# Designing a nanobody against a polyhydroxyalkanoic acid system protein

The target, a polyhydroxyalkanoic acid system protein from Gammaproteobacteria: MSQISVERSHSLGLETARAKVGALAEKLTRDYGVECRWEGDTLQFSRTGVDGRIEVGEDKVRVDATLGFFFSALSSQIEHEIEKKLDKALQA

The starting nanobody: QVQLVESGGGLVQAGGSLRLSCAASGSIYSDPIMGWYRQAPGKERELVAAITYGGTPLYADSVKGRFTISRDNAKNTVYLQMNSLKPEDTAVYYCNFEQRITVGGRRVDVLYWGKGTPVTVSS

Modelled complex:
């Protein structure tokens, strides 16, 4: 298993950042069948082969994920894609 | 409790094609991921391709554009179409099956391996 941790600062504020993460979550559900659940300002997500969370704060967002057998083999590619998607989502 | 039956390997000249199949049977409970790893002599095994239950493929960079993975969920079967084969693709190809099950109230991912099917690509 592989672990991914990605953190980014932002100037959007909590409400806007949370809305952008919510939009990403809807896309993940639609495109990849990932189950998503909010617990406060932390989005929990899971499916076979992936468990993780996105913690949303006033000035930062943190993604932590644990990858299973198949996804671990591509952990660098997946981490890079997470970084790209998060950078794009957090643009004002 | 999941059995994997692989077929389709063999000897082929460079530039040729092969199609691997892997049928899964037994206790299939959720949205399994299926795919292939390969291992060449003296090398570590490496991912070739995987496909989610919903049909989303994943490929190693070394095979993108040449290999296509697909699945038939009704038959619990995964296919790997290997085109433009190179001597570097010579390896034993192992079918893999991963599913999430519940044991004692906990969700865990369980992994199964096929016996492997040899592929030799000659120049």
């Amino acid at each position: 298993m592989s672990q991914i941790s990605v953190e980014r600062s932002h100037s959007l504020g909590l409400e806007t950042a949370r809305a952008k993460v919510g939009a990403l979550a809807e896309k993940l559900t639609r495109d990849y069948g990932v189950e998503c659940r909010w617990e406060g300002d932390t989005l929990q997500f899971s499916r076979t082969g992936v468990d993780g969370r996105i913690e949303v704060g006033e000035d930062k967002v943190r993604v932590d994920a644990t990858l299973g057998f198949f996804f671990s083999a591509l952990s660098s590619q997946i981490e890079h894609e997470i970084e790209k998607k998060l950078d794009k989502a957090l643009q004002a | 409790q999941v059995q994997l039956v692989e077929s389709g390997g063999g000897l082929v000249q460079a530039g040729g094609s092969l199609r691997l199949s892997c049928a899964a049977s037994g206790s299939i409970y959720s949205d399994p991921i299926m795919g292939w790893y390969r291992q060449a002599p003296g090398k570590e095994r490496e991912l070739v391709a995987a496909i989610t239950y919903g049909g989303t493929p994943l490929y190693a960079d070394s095979v993108k554009g040449r290999f296509t993975i697909s699945r038939d969920n009704a038959k619990n079967t995964v296919y790997l179409q290997m085109n433009s084969l190179k001597p570097e693709d010579t390896a034993v190809y192992y079918c893999n099956f991963e599913q999430r099950i519940t044991v004692g109230g906990r969700r865990v991912d369980v992994l199964y391996w096929g016996k492997g099917t040899p592929v030799t690509v000659s120049s």

The site centres on the target's Phe69, Phe70 and Phe71, which form a hydrophobic patch with Leu74. Nearby lie a more polar stretch, from Arg47 to Asp51, and a helix carrying Tyr32. The nanobody covers this surface with its three binding loops (CDRs) and framework residues Tyr37, Leu47 and Trp113.

Numbering is sequential along each chain and follows no antibody scheme. All structures and binding changes here are computed, not measured.

## 1. L58N, R100L and R106K

The binder's Leu58 rests on target Phe71 and Leu74, its Arg100 engages Arg47, Thr48 and Asp51, and its Arg106 has no regular partner. What do L58N, R100L and R106K do together?

Prediction: They are expected to hurt, so the starting design stays. Asn58 loses target Phe71, Leu100 cannot keep the salt bridge to Asp51, and binder Asp31 loses its bridge to Arg47. Any of these losses could contribute.

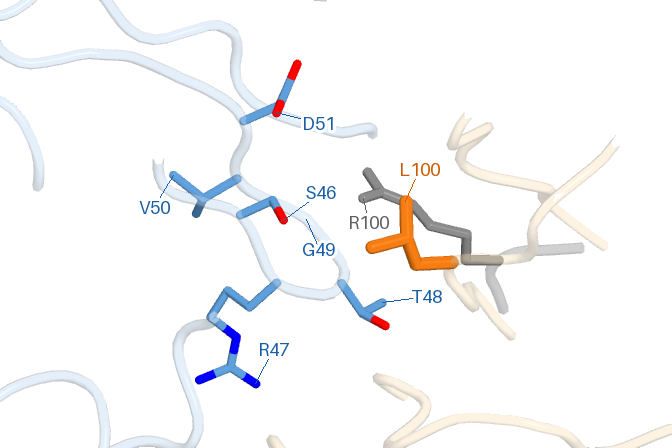
R100L beside target Arg47, Thr48 and Asp51, with the old side chain gray, the new one orange and target residues blue. Here and below, any dashes link polar atoms that lie close in one sampled model; the text goes by what most predictions agree on, which may be fewer bonds.

## 2. T56I

In CDR2, Thr56 lies against the target's Tyr32. How does the more hydrophobic T56I compare?

Prediction: It is predicted to be harmless but no better, and is not kept. Ile56 touches target Asp31 as well as Tyr32, a contact that apparently adds little.

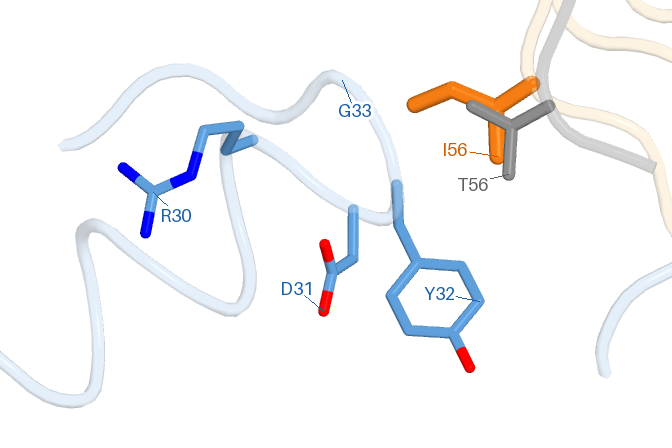
T56I near target Asp31 and Tyr32.

## 3. S30K, I33Y and M34W

In CDR1, Ile33 nestles among target Thr48, Phe70 and Phe71, while Ser30 grazes Thr48 and Met34 grazes Phe70. What follows from S30K, I33Y and M34W?

Prediction: The variant is far less likely to bind, by the model, and is dropped. No reliable bound arrangement emerges. Larger side chains may crowd the interface or distort the loop, but no mutation can be singled out.

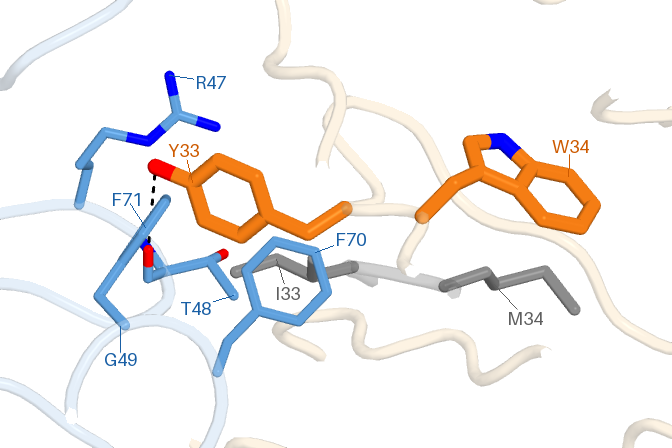
I33Y and M34W with target Thr48, Phe70 and Phe71.

## 4. T56N, L58I and F97G

Binder Thr56 meets target Tyr32, Leu58 meets Phe71 and Leu74, and Phe97 in CDR3 skims Phe70. How does a variant with T56N, L58I and F97G fare?

Prediction: It underperforms in silico and is set aside. Ile58 keeps leucine's partners, but Asn56 lets go of target Tyr32. Glycine at 97 might also loosen the base of CDR3.

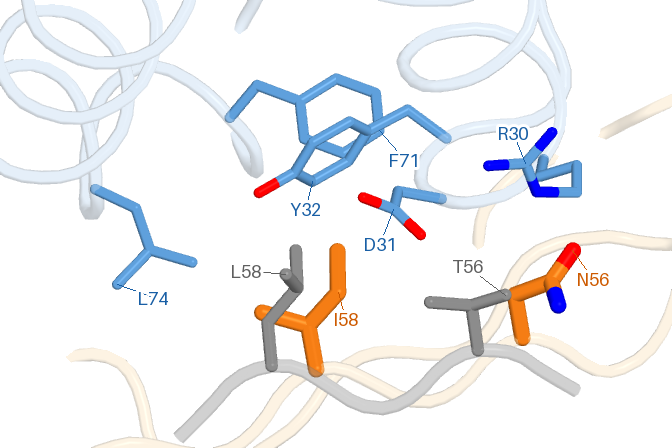
L58I and T56N with target Tyr32, Phe71 and Leu74.

## 5. R100L

Arg100 in CDR3 forms a salt bridge with target Asp51, hydrogen-bonds to the Arg47 backbone and touches Thr48. What does R100L do alone?

Prediction: It is predicted to be harmful, so arginine stays. Leu100 retains only the contact with target Thr48. The likely cost is the missing charge and hydrogen bond, which a hydrocarbon side chain cannot supply.

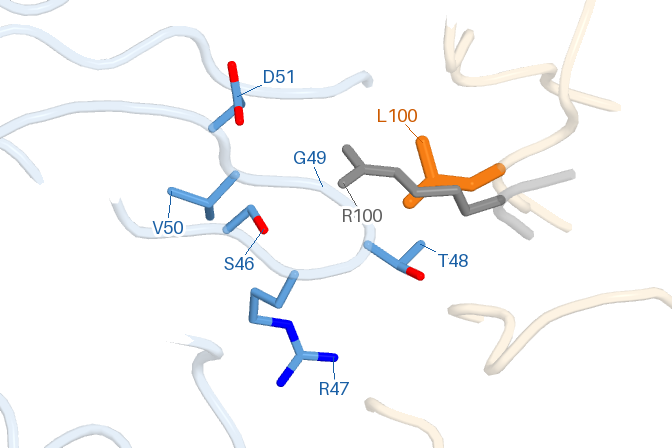
R100L alongside target Arg47, Thr48 and Asp51.

## 6. G35D

Gly35, at the end of CDR1, lightly brushes target Phe70. What is the effect of G35D?

Prediction: It is expected to hurt badly and is discarded. The model cannot place this nanobody with confidence. Glycine probably leaves room for the target's ring, whereas aspartate puts bulk and charge into a hydrophobic space.

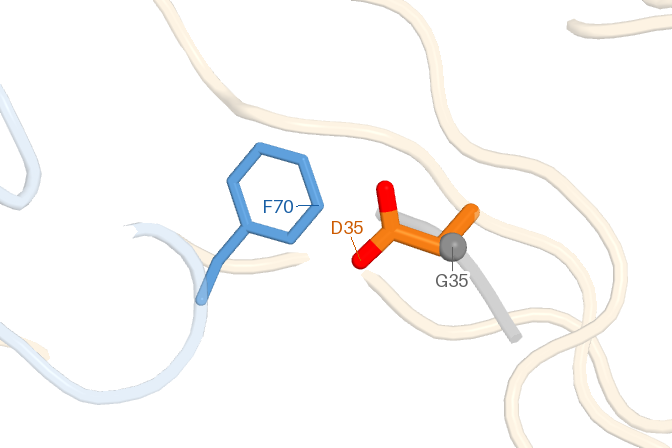
G35D next to target Phe70.

## 7. L111D

Leu111 in CDR3 leans on target Phe69. How does L111D change the picture?

Prediction: The variant is less likely to bind, by the model, and leucine is retained. Asp111 still touches the target's ring, but a carboxylate, which prefers water, is presumably a poorer partner for it.

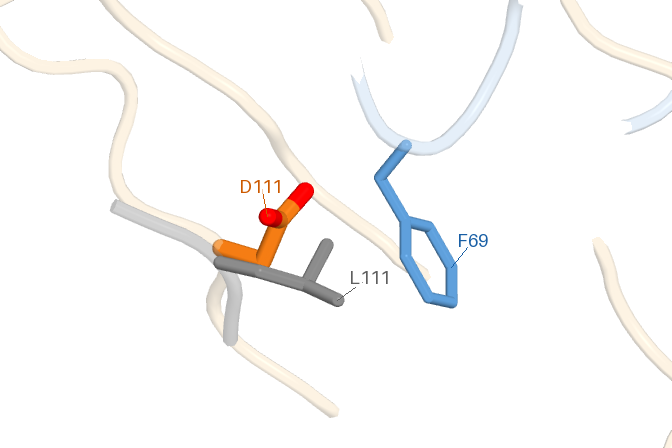
L111D next to target Phe69.

## 8. D109I

Asp109 in CDR3 hydrogen-bonds to the backbone of target Gly49. What happens with D109I?

Prediction: It is predicted to be very harmful and is not adopted. No dependable complex appears. Isoleucine's side chain cannot make that hydrogen bond, which may be important for holding CDR3 against the target's loop.

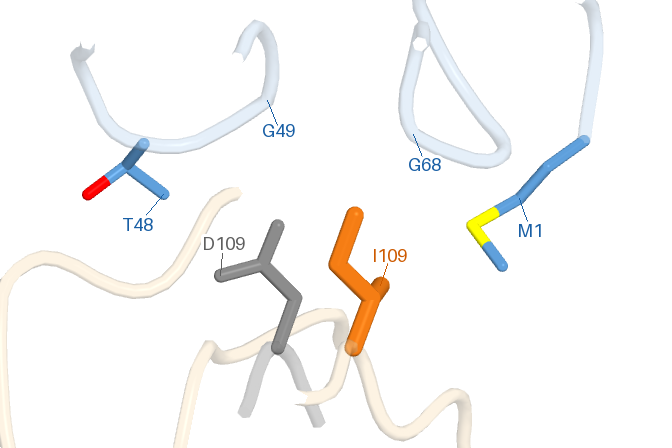
D109I with target Thr48, Gly49 and Gly68.

## 9. A50F

Ala50 in CDR2 touches target Phe70. What does the much larger side chain of A50F do?

Prediction: It is expected to help, giving a new best design so far. Phe50 reaches target Phe70, Phe71 and Leu74, while binder Leu58 gives up Phe71. The ring seems to fill hydrophobic space that alanine leaves open.

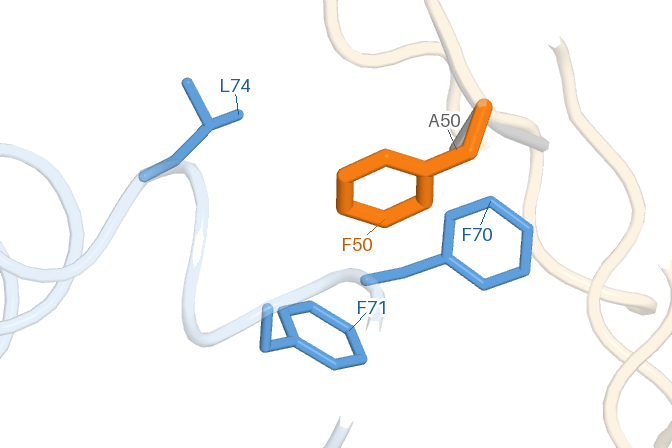
A50F among target Phe70, Phe71 and Leu74.

## 10. F50A, G54D and L111N

Binder Phe50 now spans target Phe70, Phe71 and Leu74, Leu111 meets Phe69, and Gly54 in CDR2 has no lasting contact. What comes of F50A, G54D and L111N?

Prediction: The variant underperforms in silico and is dropped. Asp54 gains a salt bridge to target Arg47, but Ala50 reaches only Phe70, and polar Asn111 now faces Phe69. Poorer hydrophobic packing plausibly outweighs the new bridge.

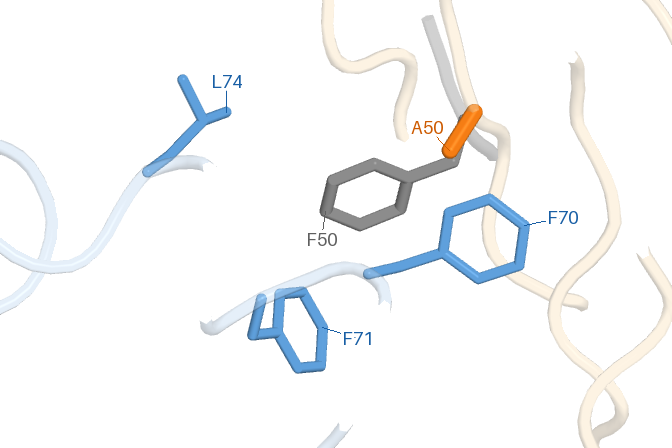
F50A among target Phe70, Phe71 and Leu74.

## 11. G54Y, T56H and L58R

Along CDR2, Gly54 has no partner, Thr56 only grazes target Tyr32, and Leu58 touches Leu74. How do G54Y, T56H and L58R fare together?

Prediction: The variant outperforms the best design so far in silico, and all three mutations carry forward. Tyr54 lies against target Tyr32 and Gly33. His56 touches Tyr32 and hydrogen-bonds to the target's Asp31 backbone, while Arg58 keeps Leu74 and forms a salt bridge with Glu81. The wider footprint probably explains the gain, though each mutation's share is unknown.

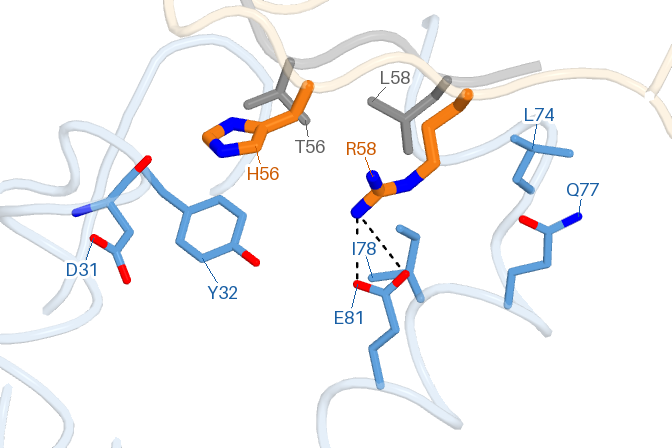
L58R and T56H with target Asp31, Tyr32, Leu74 and Glu81.

## 12. F50V

Binder Phe50 contacts target Phe70, Phe71 and Leu74. How does F50V, smaller but still hydrophobic, compare?

Prediction: It is expected to hurt, so phenylalanine stays. Val50 reaches only target Phe70, and new contacts from binder Arg58 to Ile78 and Tyr59 to Gln77 do not compensate. Like alanine, valine appears too short to span the patch.

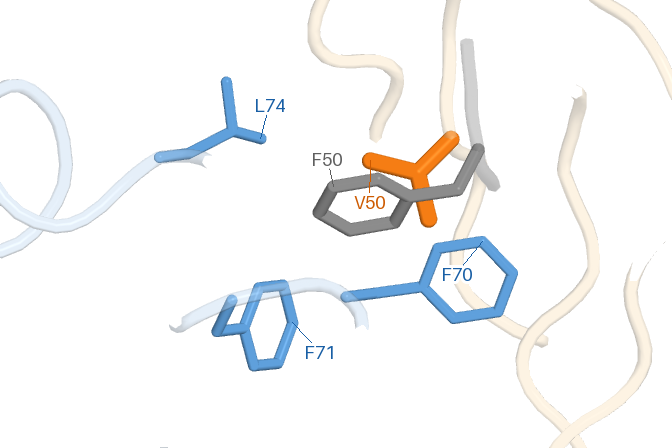
F50V among target Phe70, Phe71 and Leu74.

## 13. Y29S

Tyr29 in CDR1 makes no consistent contact with the target. What does Y29S do?

Prediction: It is predicted to be harmless, without a gain, and is not kept. Ser29 is equally uninvolved. Binder Asp31 picks up a salt bridge to target Arg47 and a backbone hydrogen bond to Thr48, to no evident benefit.

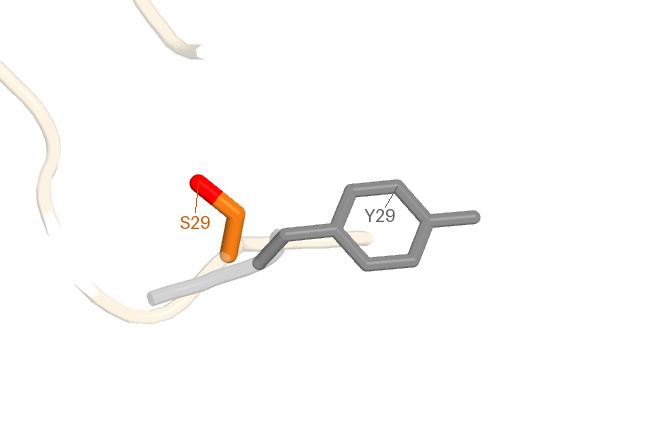
Y29S, with no target residue near enough to draw.

## 14. V103R

Val103 in CDR3 has no regular target partner. What happens when V103R adds a positive charge?

Prediction: The variant is about as likely to bind, by the model, and valine stays. Arg103 finds no partner either, which probably explains the indifference.

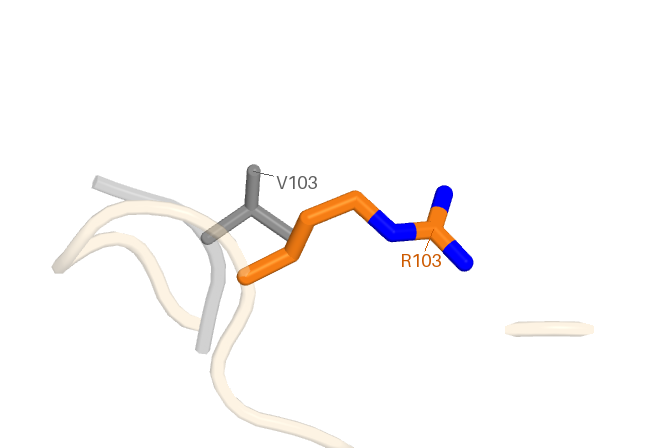
V103R, with no target residue in drawing range.

## 15. I101L

Ile101, also in CDR3, lacks a stable target contact. How does I101L fare?

Prediction: It performs about equally in silico and is not carried forward. Leu101 stays disengaged. Binder Arg107 gains a hydrogen bond to target Ser46 while Glu98 loses Thr48, apparently with little net effect.

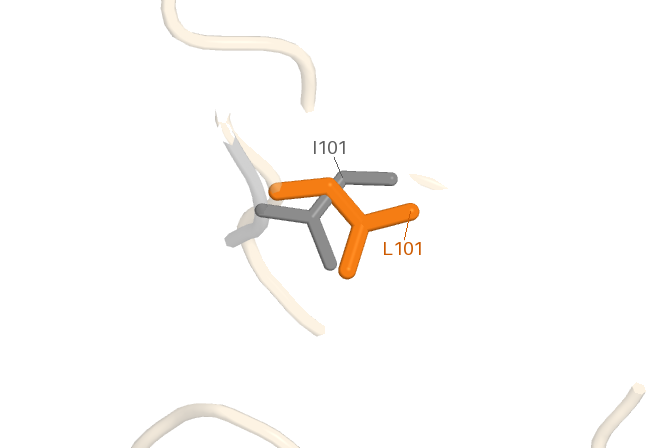
I101L, with no target residue close enough to show.

## 16. P32W

Pro32 in CDR1 has no persistent contact with the target. What is the effect of P32W?

Prediction: It is predicted to be helpful and joins the best design so far. Trp32 merely brushes target Arg47, too little to explain the gain. Its neighbour Asp31 acquires backbone hydrogen bonds to target Arg47 and Thr48, and binder Asp109 no longer sits close to the like-charged target Asp51. Replacing the rigid proline may let the loops settle more favorably.

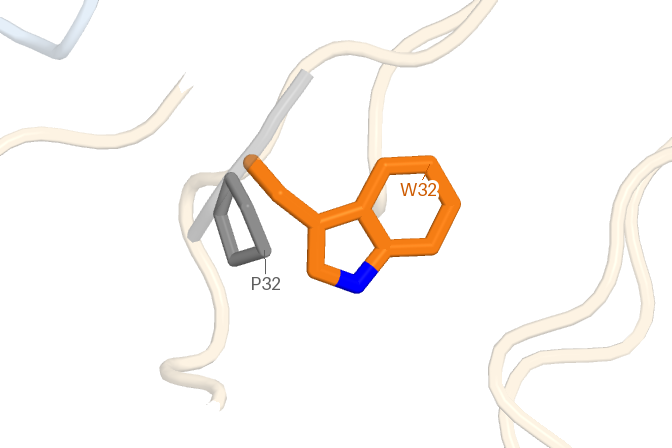
P32W, with no target residue near enough to draw.

## 17. H56I, Q99P and L111E

Binder His56 engages target Asp31 and Tyr32, Gln99 in CDR3 skims Thr48, and Leu111 rests on Phe69. What follows from H56I, Q99P and L111E?

Prediction: The variant greatly underperforms in silico and is discarded. Ile56 keeps target Tyr32 but loses the hydrogen bond, Glu111 sets a charge against Phe69, and binder Asp31 loses the bonds from its backbone. Pro99 may also strain CDR3, but these effects cannot be separated.

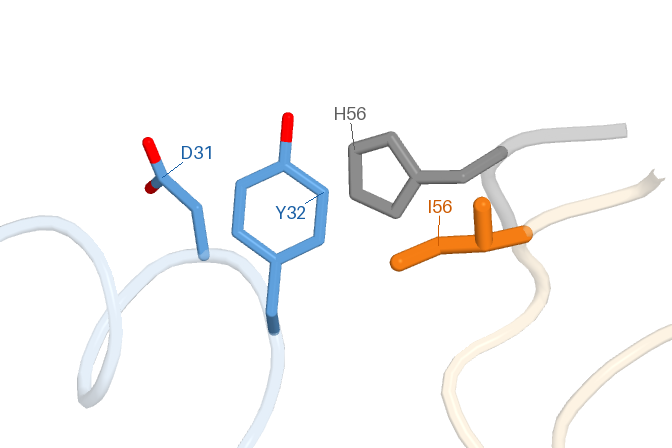
H56I beside target Asp31 and Tyr32.

## 18. D31I, T52N and N96D

Binder Asp31 hydrogen-bonds to target Arg47 and Thr48, Thr52 in CDR2 touches Arg47, and Asn96 in CDR3 sits against Phe69 and Phe70. What do D31I, T52N and N96D do?

Prediction: The variant is far less likely to bind, by the model, and is dropped. Its placement on the target is uncertain. Lost hydrogen bonding at position 31 and a new charge beside the target's rings are both plausible causes.

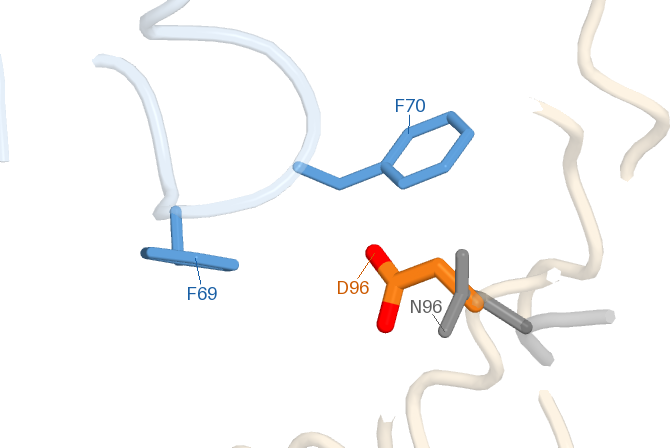
N96D beside target Phe69 and Phe70.

## The final design

The best design overall: QVQLVESGGGLVQAGGSLRLSCAASGSIYSDWIMGWYRQAPGKERELVAFITYYGHPRYADSVKGRFTISRDNAKNTVYLQMNSLKPEDTAVYYCNFEQRITVGGRRVDVLYWGKGTPVTVSS

It carries P32W, A50F, G54Y, T56H and L58R. It far outperforms the starting nanobody in silico, and its interface is predicted with confidence.

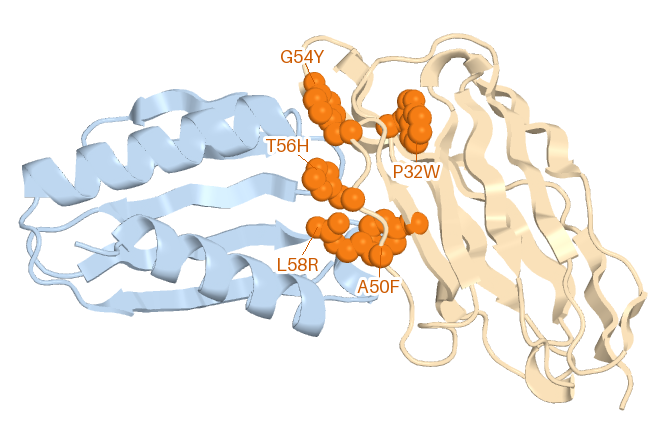
The final complex, with the target pale blue, the binder pale orange and side chains that differ from the start as orange spheres.

## What does this target want from a binder?

The predictions favor a close, largely hydrophobic cover for target Phe69, Phe70, Phe71 and Leu74. The binder supplies it with Ile33, Tyr37, Leu47, Leu111, Trp113 and position 50, where phenylalanine does better than alanine or valine.

Around that core, they favor matched polar groups: binder Arg100 facing target Asp51, Asp109 bonding to the Gly49 backbone, and Asp31 bonding to Arg47 and Thr48, perhaps aided by tryptophan at 32. In CDR2, Tyr54, His56 and Arg58 are favored as a set, reaching the target's Tyr32 region and Glu81.

They disfavor removing Arg100 or Asp109, enlarging binder positions 30, 33 and 34 together, and adding acidic side chains beside the target's phenylalanines, as at binder positions 35 and 111.